# Side-chain replacements in a nanobody against Parabacteroides sigma-70

The starting design is a 115-residue nanobody, modelled against a mostly helical surface of RNA polymerase subunit sigma-70 from Parabacteroides.

Target sequence: MPSEKVHIGLLKQGNRETFRTLFRHYYPRLKAYALTLIGEDAPAEDIVQDTFLYVWEHRTHLSADDSLQAYLYRLVYTRCMDHFRKMQMADRYCSEVYEEYLHDCQELLQTEGTAFDELFTKDFYQRLYELVELLPAQRREVFLLAYIEGRKAKEIAEKLQMPVRTVESHLYLALKFLKSKMTKRDFYLLLWLPVLQFLVSKAC

Starting nanobody: QLQLVESGGGLVQAGGSMRLSCAASRNIDSFYMGWHRQAPGKQRELVAKIFFVYTMYADSVKGRFTISRDNTKNTVYLQMNSLKVEDTAVYYCAALSGSGLQAYWGQGTQVTVSS

The two are predicted to dock like this:
Amino acid sequence: MPSEKVHIGLLKQGNRETFRTLFRHYYPRLKAYALTLIGEDAPAEDIVQDTFLYVWEHRTHLSADDSLQAYLYRLVYTRCMDHFRKMQMADRYCSEVYEEYLHDCQELLQTEGTAFDELFTKDFYQRLYELVELLPAQRREVFLLAYIEGRKAKEIAEKLQMPVRTVESHLYLALKFLKSKMTKRDFYLLLWLPVLQFLVSKAC
Amino acid sequence: QLQLVESGGGLVQAGGSMRLSCAASRNIDSFYMGWHRQAPGKQRELVAKIFFVYTMYADSVKGRFTISRDNTKNTVYLQMNSLKVEDTAVYYCAALSGSGLQAYWGQGTQVTVSS
């Protein structure tokens, strides 16, 4: 089906059928997005539902000039990040590096799917791998297992017979080095790779 | 928008070899391509993936299976050597967009390894 256009004016006036159309059109996409960020179905569903409640409650502040899709994705993203902070999850997603950088690159999340997909080019991967080759050998191995193979820190620790804390330290230092050598855009794309590897493994 | 058709499956004796093919309906240069399998009563699992110049394999098939691609034919291959009974499964070709948010699947091809 082609995209249905949501009449922002009717939504601002409290038209419930317009809101239901908005919900039906965006819910599946926003749910999939939230799930890729947080990895658990129930919290992802709660976040998306809370997002739609927020949109309804604040509907009078919507502007016809703004991208509704970008607004919705930004709201979901913000709530996912807040979820991580409240849960005090492992440093992999909530580290100082991730939080700072995700805030700086928030605008890239407003990009529609096709345009976002087009950023993952051969040139991006070539630049990444050239930098990865500069990492110390053990750190490089840990990084590749995490970001290219999609393995979790505990699994890497078992495979390489090292403490989980050591794996986490290698990942942190790898990201710190890469951040210092990459553009903000490329570093944001790099941070997406664990999400990509999750999606590849789940095949959904 | 992207259609994938697997072929090459069938019955093979343990220790034997088999090559699976996945033909895509259009150019696959920008897609992450992979093979998954689902054995009876088990969850689908990733077997191998290829993107850009990197390949990756599940530990259970490493050294025995090789994934490759031919961009001129829009085709991805899985060469399976030293087959074991536990490799018996339906094998699926998958393609993911650059961000991974769009996934396309083939219908699957049965591989049966007899002892």
């Amino acid at each position: 089906m082609p995209s249905e256009k949501v009449h922002i004016g009717l939504l601002k006036q409290g038209n419930r059928e317009t809101f239901r159309t908005l919900f039906r059109h965006y819910y599946p996409r926003l749910k999939a997005y939230a799930l890729t960020l947080i990895g658990e179905d129930a919290p992802a569903e709660d976040i998306v539902q809370d997002t739609f409640l927020y949109v309804w409650e604040h509907r009078t502040h919507l502007s016809a000039d703004d991208s509704l899709q970008a607004y919705l994705y930004r709201l979901v993203y913000t709530r996912c990040m807040d979820h991580f902070r409240k849960m005090q999850m492992a440093d992999r997603y909530c580290s100082e590096v991730y939080e700072e950088y995700l805030h700086d690159c928030q605008e890239l999340l407003q990009t529609e799917g096709t345009a976002f997909d087009e950023l993952f080019t051969k040139d991006f991967y070539q630049r990444l791998y050239e930098l990865v080759e500069l990492l110390p050998a053990q750190r490089r191995e840990v990084f590749l297992l995490a970001y290219i193979e999609g393995r979790k820190a505990k699994e890497i620790a078992e495979k390489l017979q090292m403490p989980v804390r050591t794996v986490e330290s290698h990942l942190y230092l790898a990201l710190k080095f890469l951040k210092s050598k990459m553009t903000k855009r490329d570093f944001y794309l790099l941070l997406w790779l664990p999400v990509l590897q999750f999606l590849v493994s789940k095949a959904c | 928008q992207l259609q994938l058709v697997e072929s090459g499956g069938g019955l093979v004796q343990a220790g034997g070899s088999m090559r699976l093919s996945c033909a895509a309906s259009r150019n696959i240069d920008s897609f992450y391509m992979g093979w998954h399998r689902q054995a009876p009563g088990k969850q689908r699992e990733l077997v191998a993936k290829i993107f850009f110049v990197y390949t990756m394999y599940a530990d259970s098939v490493k050294g025995r299976f090789t994934i490759s691609r031919d961009n001129t034919k829009n085709t991805v291959y899985l060469q399976m050597n030293s087959l074991k009974v536990e490799d018996t499964a339906v094998y699926y070709c998958a393609a993911l967009s650059g961000s991974g948010l769009q996934a396309y699947w083939g219908q699957g091809t049965q591989v049966t390894v007899s002892s």

Numbering runs sequentially along each chain and follows no antibody scheme. In the binder's CDR1 loop, Y32 meets target Y125 and L196. CDR2 lies against target K122, Y125, Y129 and I148, with its K49 hydrogen-bonding to target Q197 and the I148 backbone. CDR3 reaches target D117, W192, L199 and V200, while framework residues touch target V200 and A203.

All structures and binding outcomes here are computer predictions, not measurements. Each step modifies the best design so far and is compared with it.

## Step 1: L96Q and G98H

Is L96Q with G98H a gain-of-affinity change?

Prediction: No, it greatly reduces affinity.

In CDR3, L96 rests against target L199 and V200, while G98 grazes target D117, F120 and L196. The variant has no reliable modelled placement. A polar amide may suit the hydrophobic patch poorly, or histidine may crowd the loop.

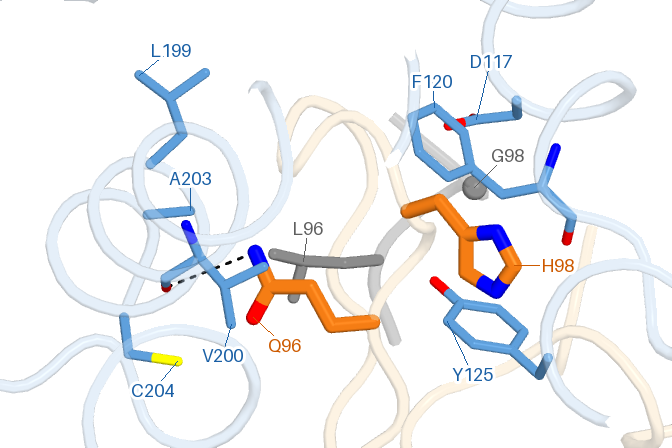
G98H and L96Q near target F120, L199 and V200, with old side chains gray, new ones orange and target residues blue. Only one of the repeated predictions is pictured each time, with dashes for its possible hydrogen bonds; the text counts only contacts that most of the models share.

## Step 2: F52Y and M56S

Is it true that F52Y and M56S would leave binding unaffected?

Prediction: No, binding would rise, and both replacements carry forward.

In CDR2, F52 contacts target K122, Y125, Q126 and Y129; tyrosine retains K122 and Y125. Serine only brushes target E149, where methionine packed, and binder F51 loses target I148. More polar side chains may suit these partly charged surroundings, but the contacts do not explain the gain.

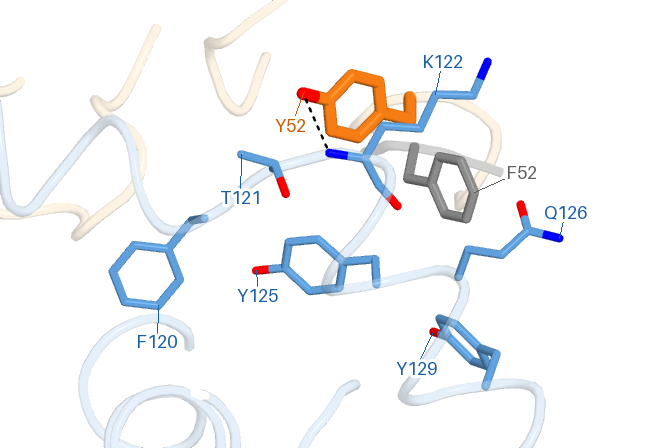
F52Y beside target K122, Y125, Q126 and Y129.

## Step 3: Y52I and Y54E

Does binding survive Y52I and Y54E intact?

Prediction: No, it weakens sharply.

Binder Y52 lies against target K122 and Y125, and binder Y54 against target Y129. With both rings gone, the nanobody cannot be placed with confidence. Lost aromatic surface or a new charge beside hydrophobic residues could be responsible.

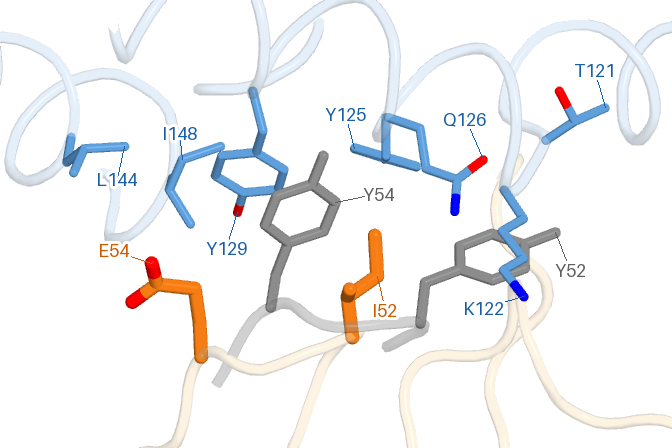
Y52I and Y54E with target K122, Y125, Y129 and I148.

## Step 4: F51I

Does F51I weaken or strengthen binding to the target?

Prediction: It strengthens binding and is kept.

Both side chains at this CDR2 position contact target Y125, and neighbouring binder Y52 gains a hydrogen bond to target Q126. Isoleucine is still hydrophobic but smaller, which may let the loop settle more comfortably.

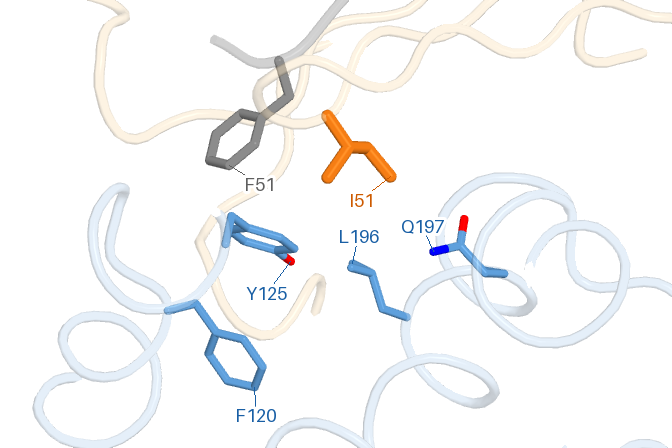
F51I near target F120, Y125, L196 and Q197.

## Step 5: S56R

Is S56R a gain-of-affinity replacement?

Prediction: No, affinity falls steeply.

S56 in CDR2 only skims target E149. Arginine might seem a natural partner for that glutamate, yet no dependable bound arrangement emerges. Length alone is an unlikely cause, since methionine fits in the starting design; the bulky charged tip may be unwelcome near target R151.

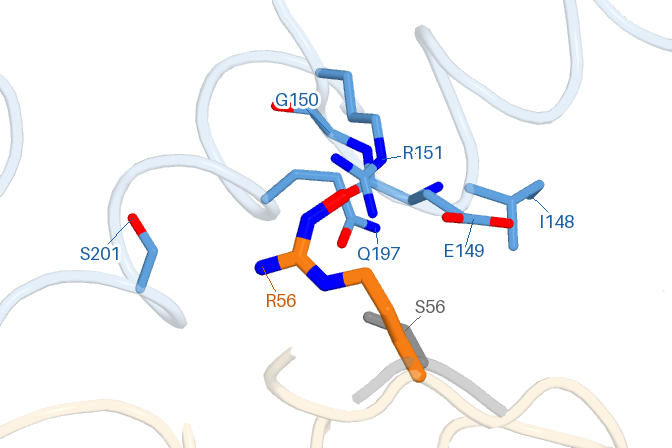
S56R beside target I148, E149 and R151.

## Step 6: L101V

Would L101V leave binding to the target unaffected?

Prediction: No, binding would drop.

L101 in CDR3 touches target W192 and L199, whereas valine, a carbon shorter, makes no lasting contact and probably cannot reach. Elsewhere, binder Y52 gains target Y129 but loses its bond to Q126, binder H36 loses a bond to the target V200 backbone, and binder K62 approaches the like-charged target R151.

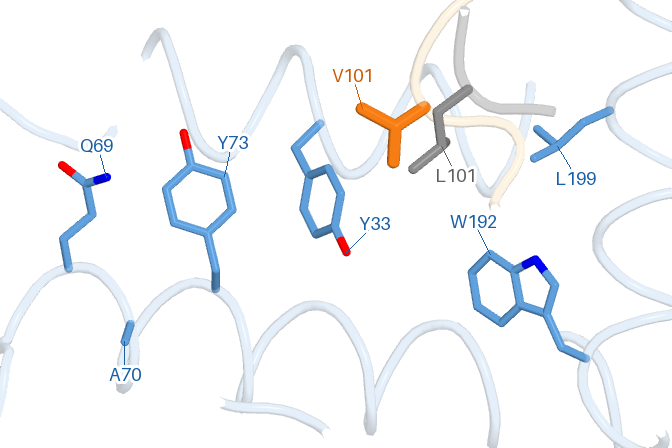
L101V with target Y73, W192 and L199.

## Step 7: Y32I and S97Y

Does binding come through Y32I and S97Y intact?

Prediction: Yes, and it improves, so both join the best design so far.

In CDR1, I32 gives up tyrosine's hydrogen bond and packing with target Y125, keeps L196 and adds V200. In CDR3, Y97 loses serine's hydrogen bond to target D117 but lies against both D117 and E118. Binder Y52 also trades its bond to target Q126 for contact with Y129. Better packing may outweigh the lost bonds, though neither replacement can be credited alone.

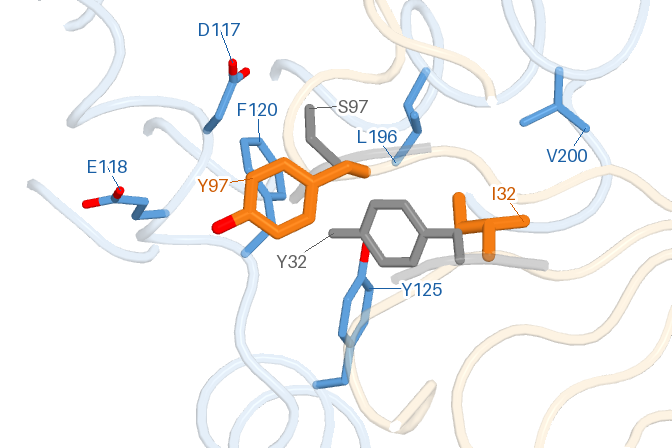
Y32I and S97Y among target D117, E118, Y125, L196 and V200.

## Step 8: S30Y and G98P

Do S30Y and G98P weaken or strengthen binding?

Prediction: They weaken it severely.

S30 in CDR1 lightly touches target F120, T121 and K122, and binder G98 also borders F120. The variant finds no convincing placement. Light contact need not mean spare room: tyrosine adds bulk, and proline restricts a backbone that glycine leaves flexible.

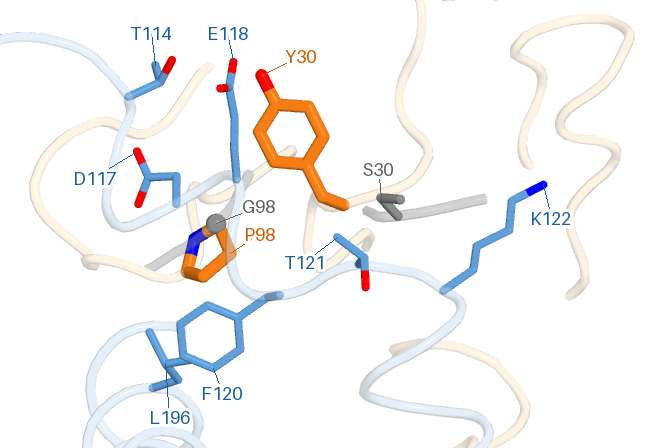
G98P and S30Y near target D117, F120, T121 and K122.

## Step 9: G100Y and L101K

Do G100Y and L101K bring a gain in affinity?

Prediction: No, they bring a large loss.

In CDR3, G100 grazes target L196 and L199, while L101 now rests on target R29 and L199. The new contacts cannot be reliably modelled. Lysine could be repelled by that arginine, and tyrosine may not fit where glycine sits.

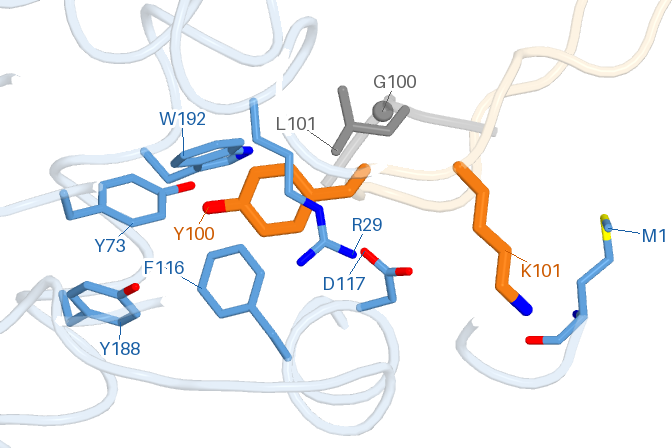
G100Y and L101K, laid onto the earlier design's pose, with target R29, F116 and W192.

## Step 10: K49Y and Y52H

Is it true that K49Y and Y52H would make no difference to binding?

Prediction: No, binding would drop a long way.

Binder K49 hydrogen-bonds to target Q197 and the I148 backbone and touches V200, while binder Y52 spans target K122, Y125, Q126 and Y129. The variant's position is uncertain. A rigid tyrosine probably cannot reproduce lysine's bonds, and histidine offers a smaller packing face.

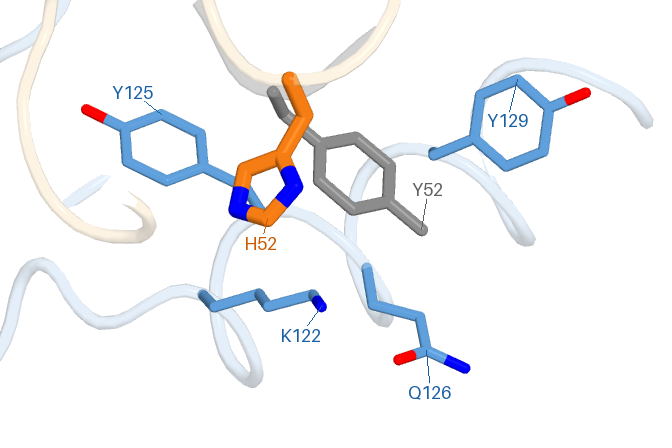
Y52H, overlaid on the earlier design's pose, beside target K122, Y125, Q126 and Y129.

## Step 11: S30F and S99D

Does binding survive S30F and S99D intact?

Prediction: No, it becomes much weaker.

S99 in CDR3 nestles against target F116 and W192. Its backbone hydrogen-bonds to target D117 and W192, and its hydroxyl to D117. No trustworthy complex results for the variant. Aspartate would plausibly repel D117, while phenylalanine adds bulk where binder S30 scarcely meets the target.

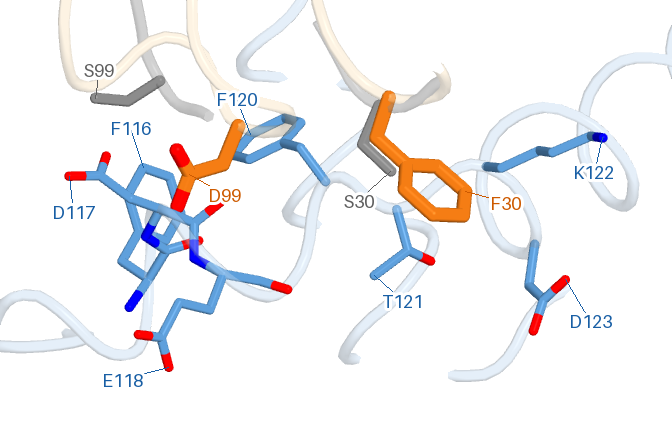
S99D and S30F, laid onto the earlier design's pose, near target F116, D117 and F120.

## Step 12: L96E and G98M

Do L96E and G98M strengthen binding or weaken it?

Prediction: They weaken it greatly.

The model cannot settle on a placement. Replacing binder L96 with glutamate would bring a charge against hydrophobic target L199 and V200, at a likely cost in shedding water. Methionine may also overfill the space between binder G98 and target F120.

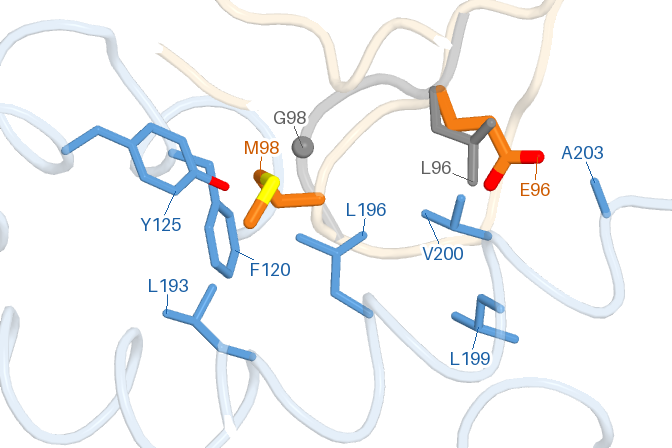
G98M and L96E, overlaid on the earlier design's pose, with target F120, L196, L199 and V200.

## Step 13: G98Q and L101M

Is G98Q with L101M a gain-of-affinity change?

Prediction: No, affinity is much reduced.

Binder Q98 makes contacts that glycine lacks, packing against target F120, Y125 and L196 and hydrogen-bonding to Y125 and, through its own backbone, W192. However, binder S99 loses its bond and packing with target W192, and M101 fails to hold leucine's contacts with target R29 and L199. The new contacts apparently cannot repay those losses.

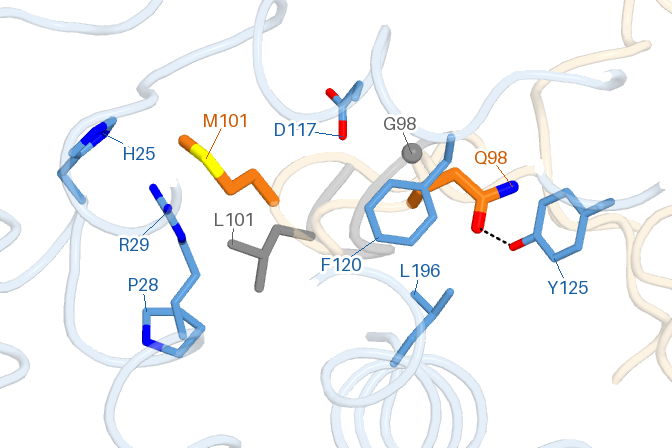
G98Q and L101M near target R29, F120, Y125 and L196.

## Step 14: Y52N and S99Y

Would Y52N and S99Y leave binding unaffected?

Prediction: No, binding would fall sharply.

No bound structure is modelled with confidence. Asparagine probably covers less of the helix around target Y125 than binder Y52 does. Tyrosine retains a hydroxyl at binder position 99, but likely holds it too far out to copy serine's bond to target D117.

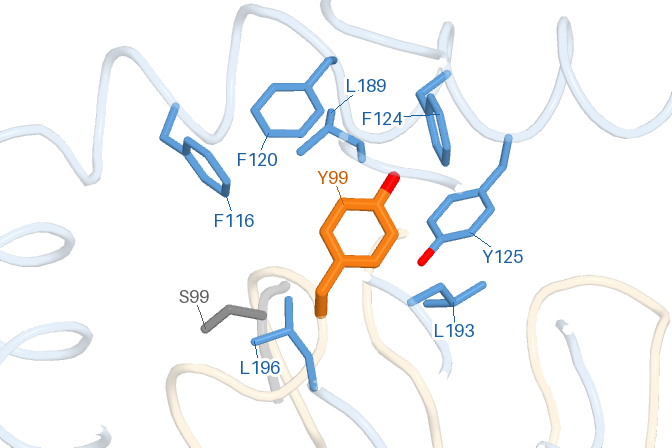
S99Y among target F116, F120, F124 and L193.

## Step 15: I51F

Does binding withstand I51F?

Prediction: No, it weakens drastically.

Binder I51 contacts target Y125, and restoring phenylalanine leaves no reliable placement. That ring is accommodated in the starting design, so context seems to matter: with I32 and Y97 now present, the interface may tolerate it less well.

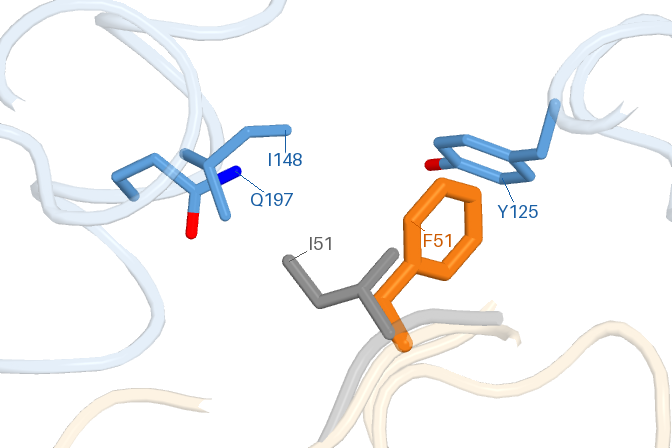
I51F, laid onto the earlier design's pose, beside target Y125, I148 and Q197.

## Step 16: S30G and G98P

Do S30G and G98P weaken or strengthen binding?

Prediction: They weaken it by a wide margin.

Binder G30, like serine, hardly touches the target. Binder P98 presses on target D117 and F120, which glycine only brushes, but binder S99 loses its hold on target W192, and binder H36 its bond to the target V200 backbone. Proline may be distorting CDR3, although it is not tested alone.

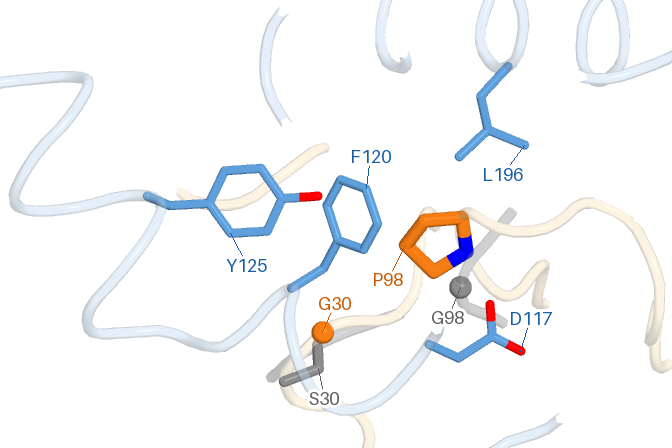
G98P and S30G, with the old binder laid onto the new pose, near target D117, F120 and Y125.

## Step 17: I51V and G98L

Do I51V and G98L raise affinity?

Prediction: No, they lower it greatly.

Binder V51 keeps the contact with target Y125, and binder L98 packs against target F120 and L196 more fully than glycine. Yet binder I32, L46 and Y52 lose target L196, V200 and K122, respectively. Leucine may wedge the surfaces apart, though valine could contribute too.

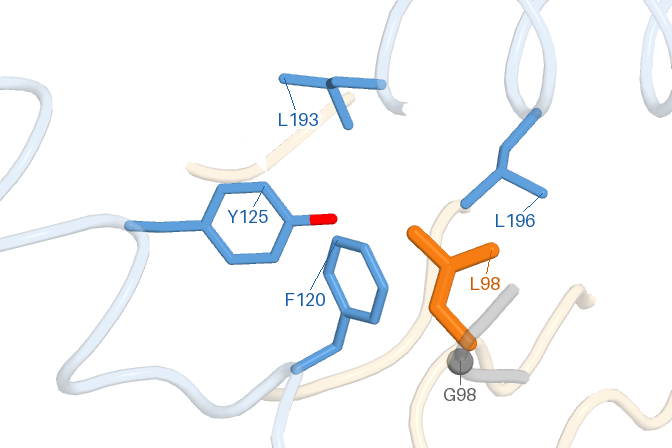
G98L, with the old binder laid onto the new pose, beside target F120, Y125 and L196.

## The best design and what this target wants

The best design overall comes from step 7. It carries Y32I, F51I, F52Y, M56S and S97Y and is predicted to bind far better than the start, with moderate confidence in its modelled interface.

Final nanobody: QLQLVESGGGLVQAGGSMRLSCAASRNIDSFIMGWHRQAPGKQRELVAKIIYVYTSYADSVKGRFTISRDNTKNTVYLQMNSLKVEDTAVYYCAALYGSGLQAYWGQGTQVTVSS

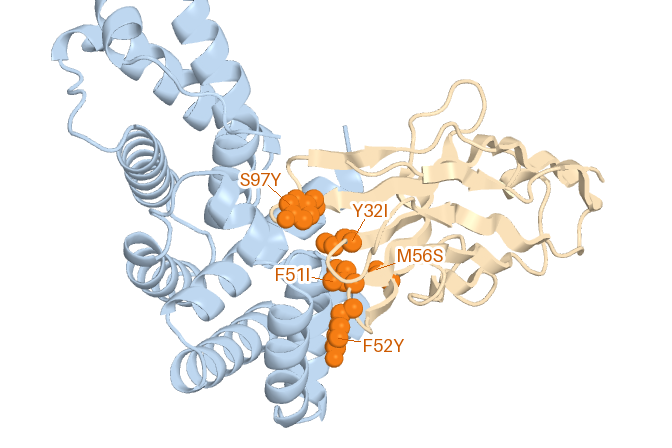
The whole final complex, with the target pale blue, the binder pale orange and side chains that differ from the start as orange spheres.

The predictions favor aliphatic side chains against target L196, L199 and V200, supplied by binder I32, L46, L96 and L101. Along the target helix bearing K122, Y125 and Y129, they favor isoleucine over phenylalanine at binder position 51 and tyrosines at 52 and 54. Binder Y97 covers target D117 and E118. Polar anchors come from binder K49, bonded to target I148 and Q197, and the small S99, bonded to target D117 and W192.

They disfavor arginine at binder position 56 and valine at 101. Less certainly, because the evidence comes from paired replacements, they disfavor polar residues at 96, acidic or bulky ones at 99, and giving up glycine at 98. Every variant lacking that glycine is predicted to bind far worse, even when its replacement adds contacts, so the favored binder stays small there and preserves the contacts around it.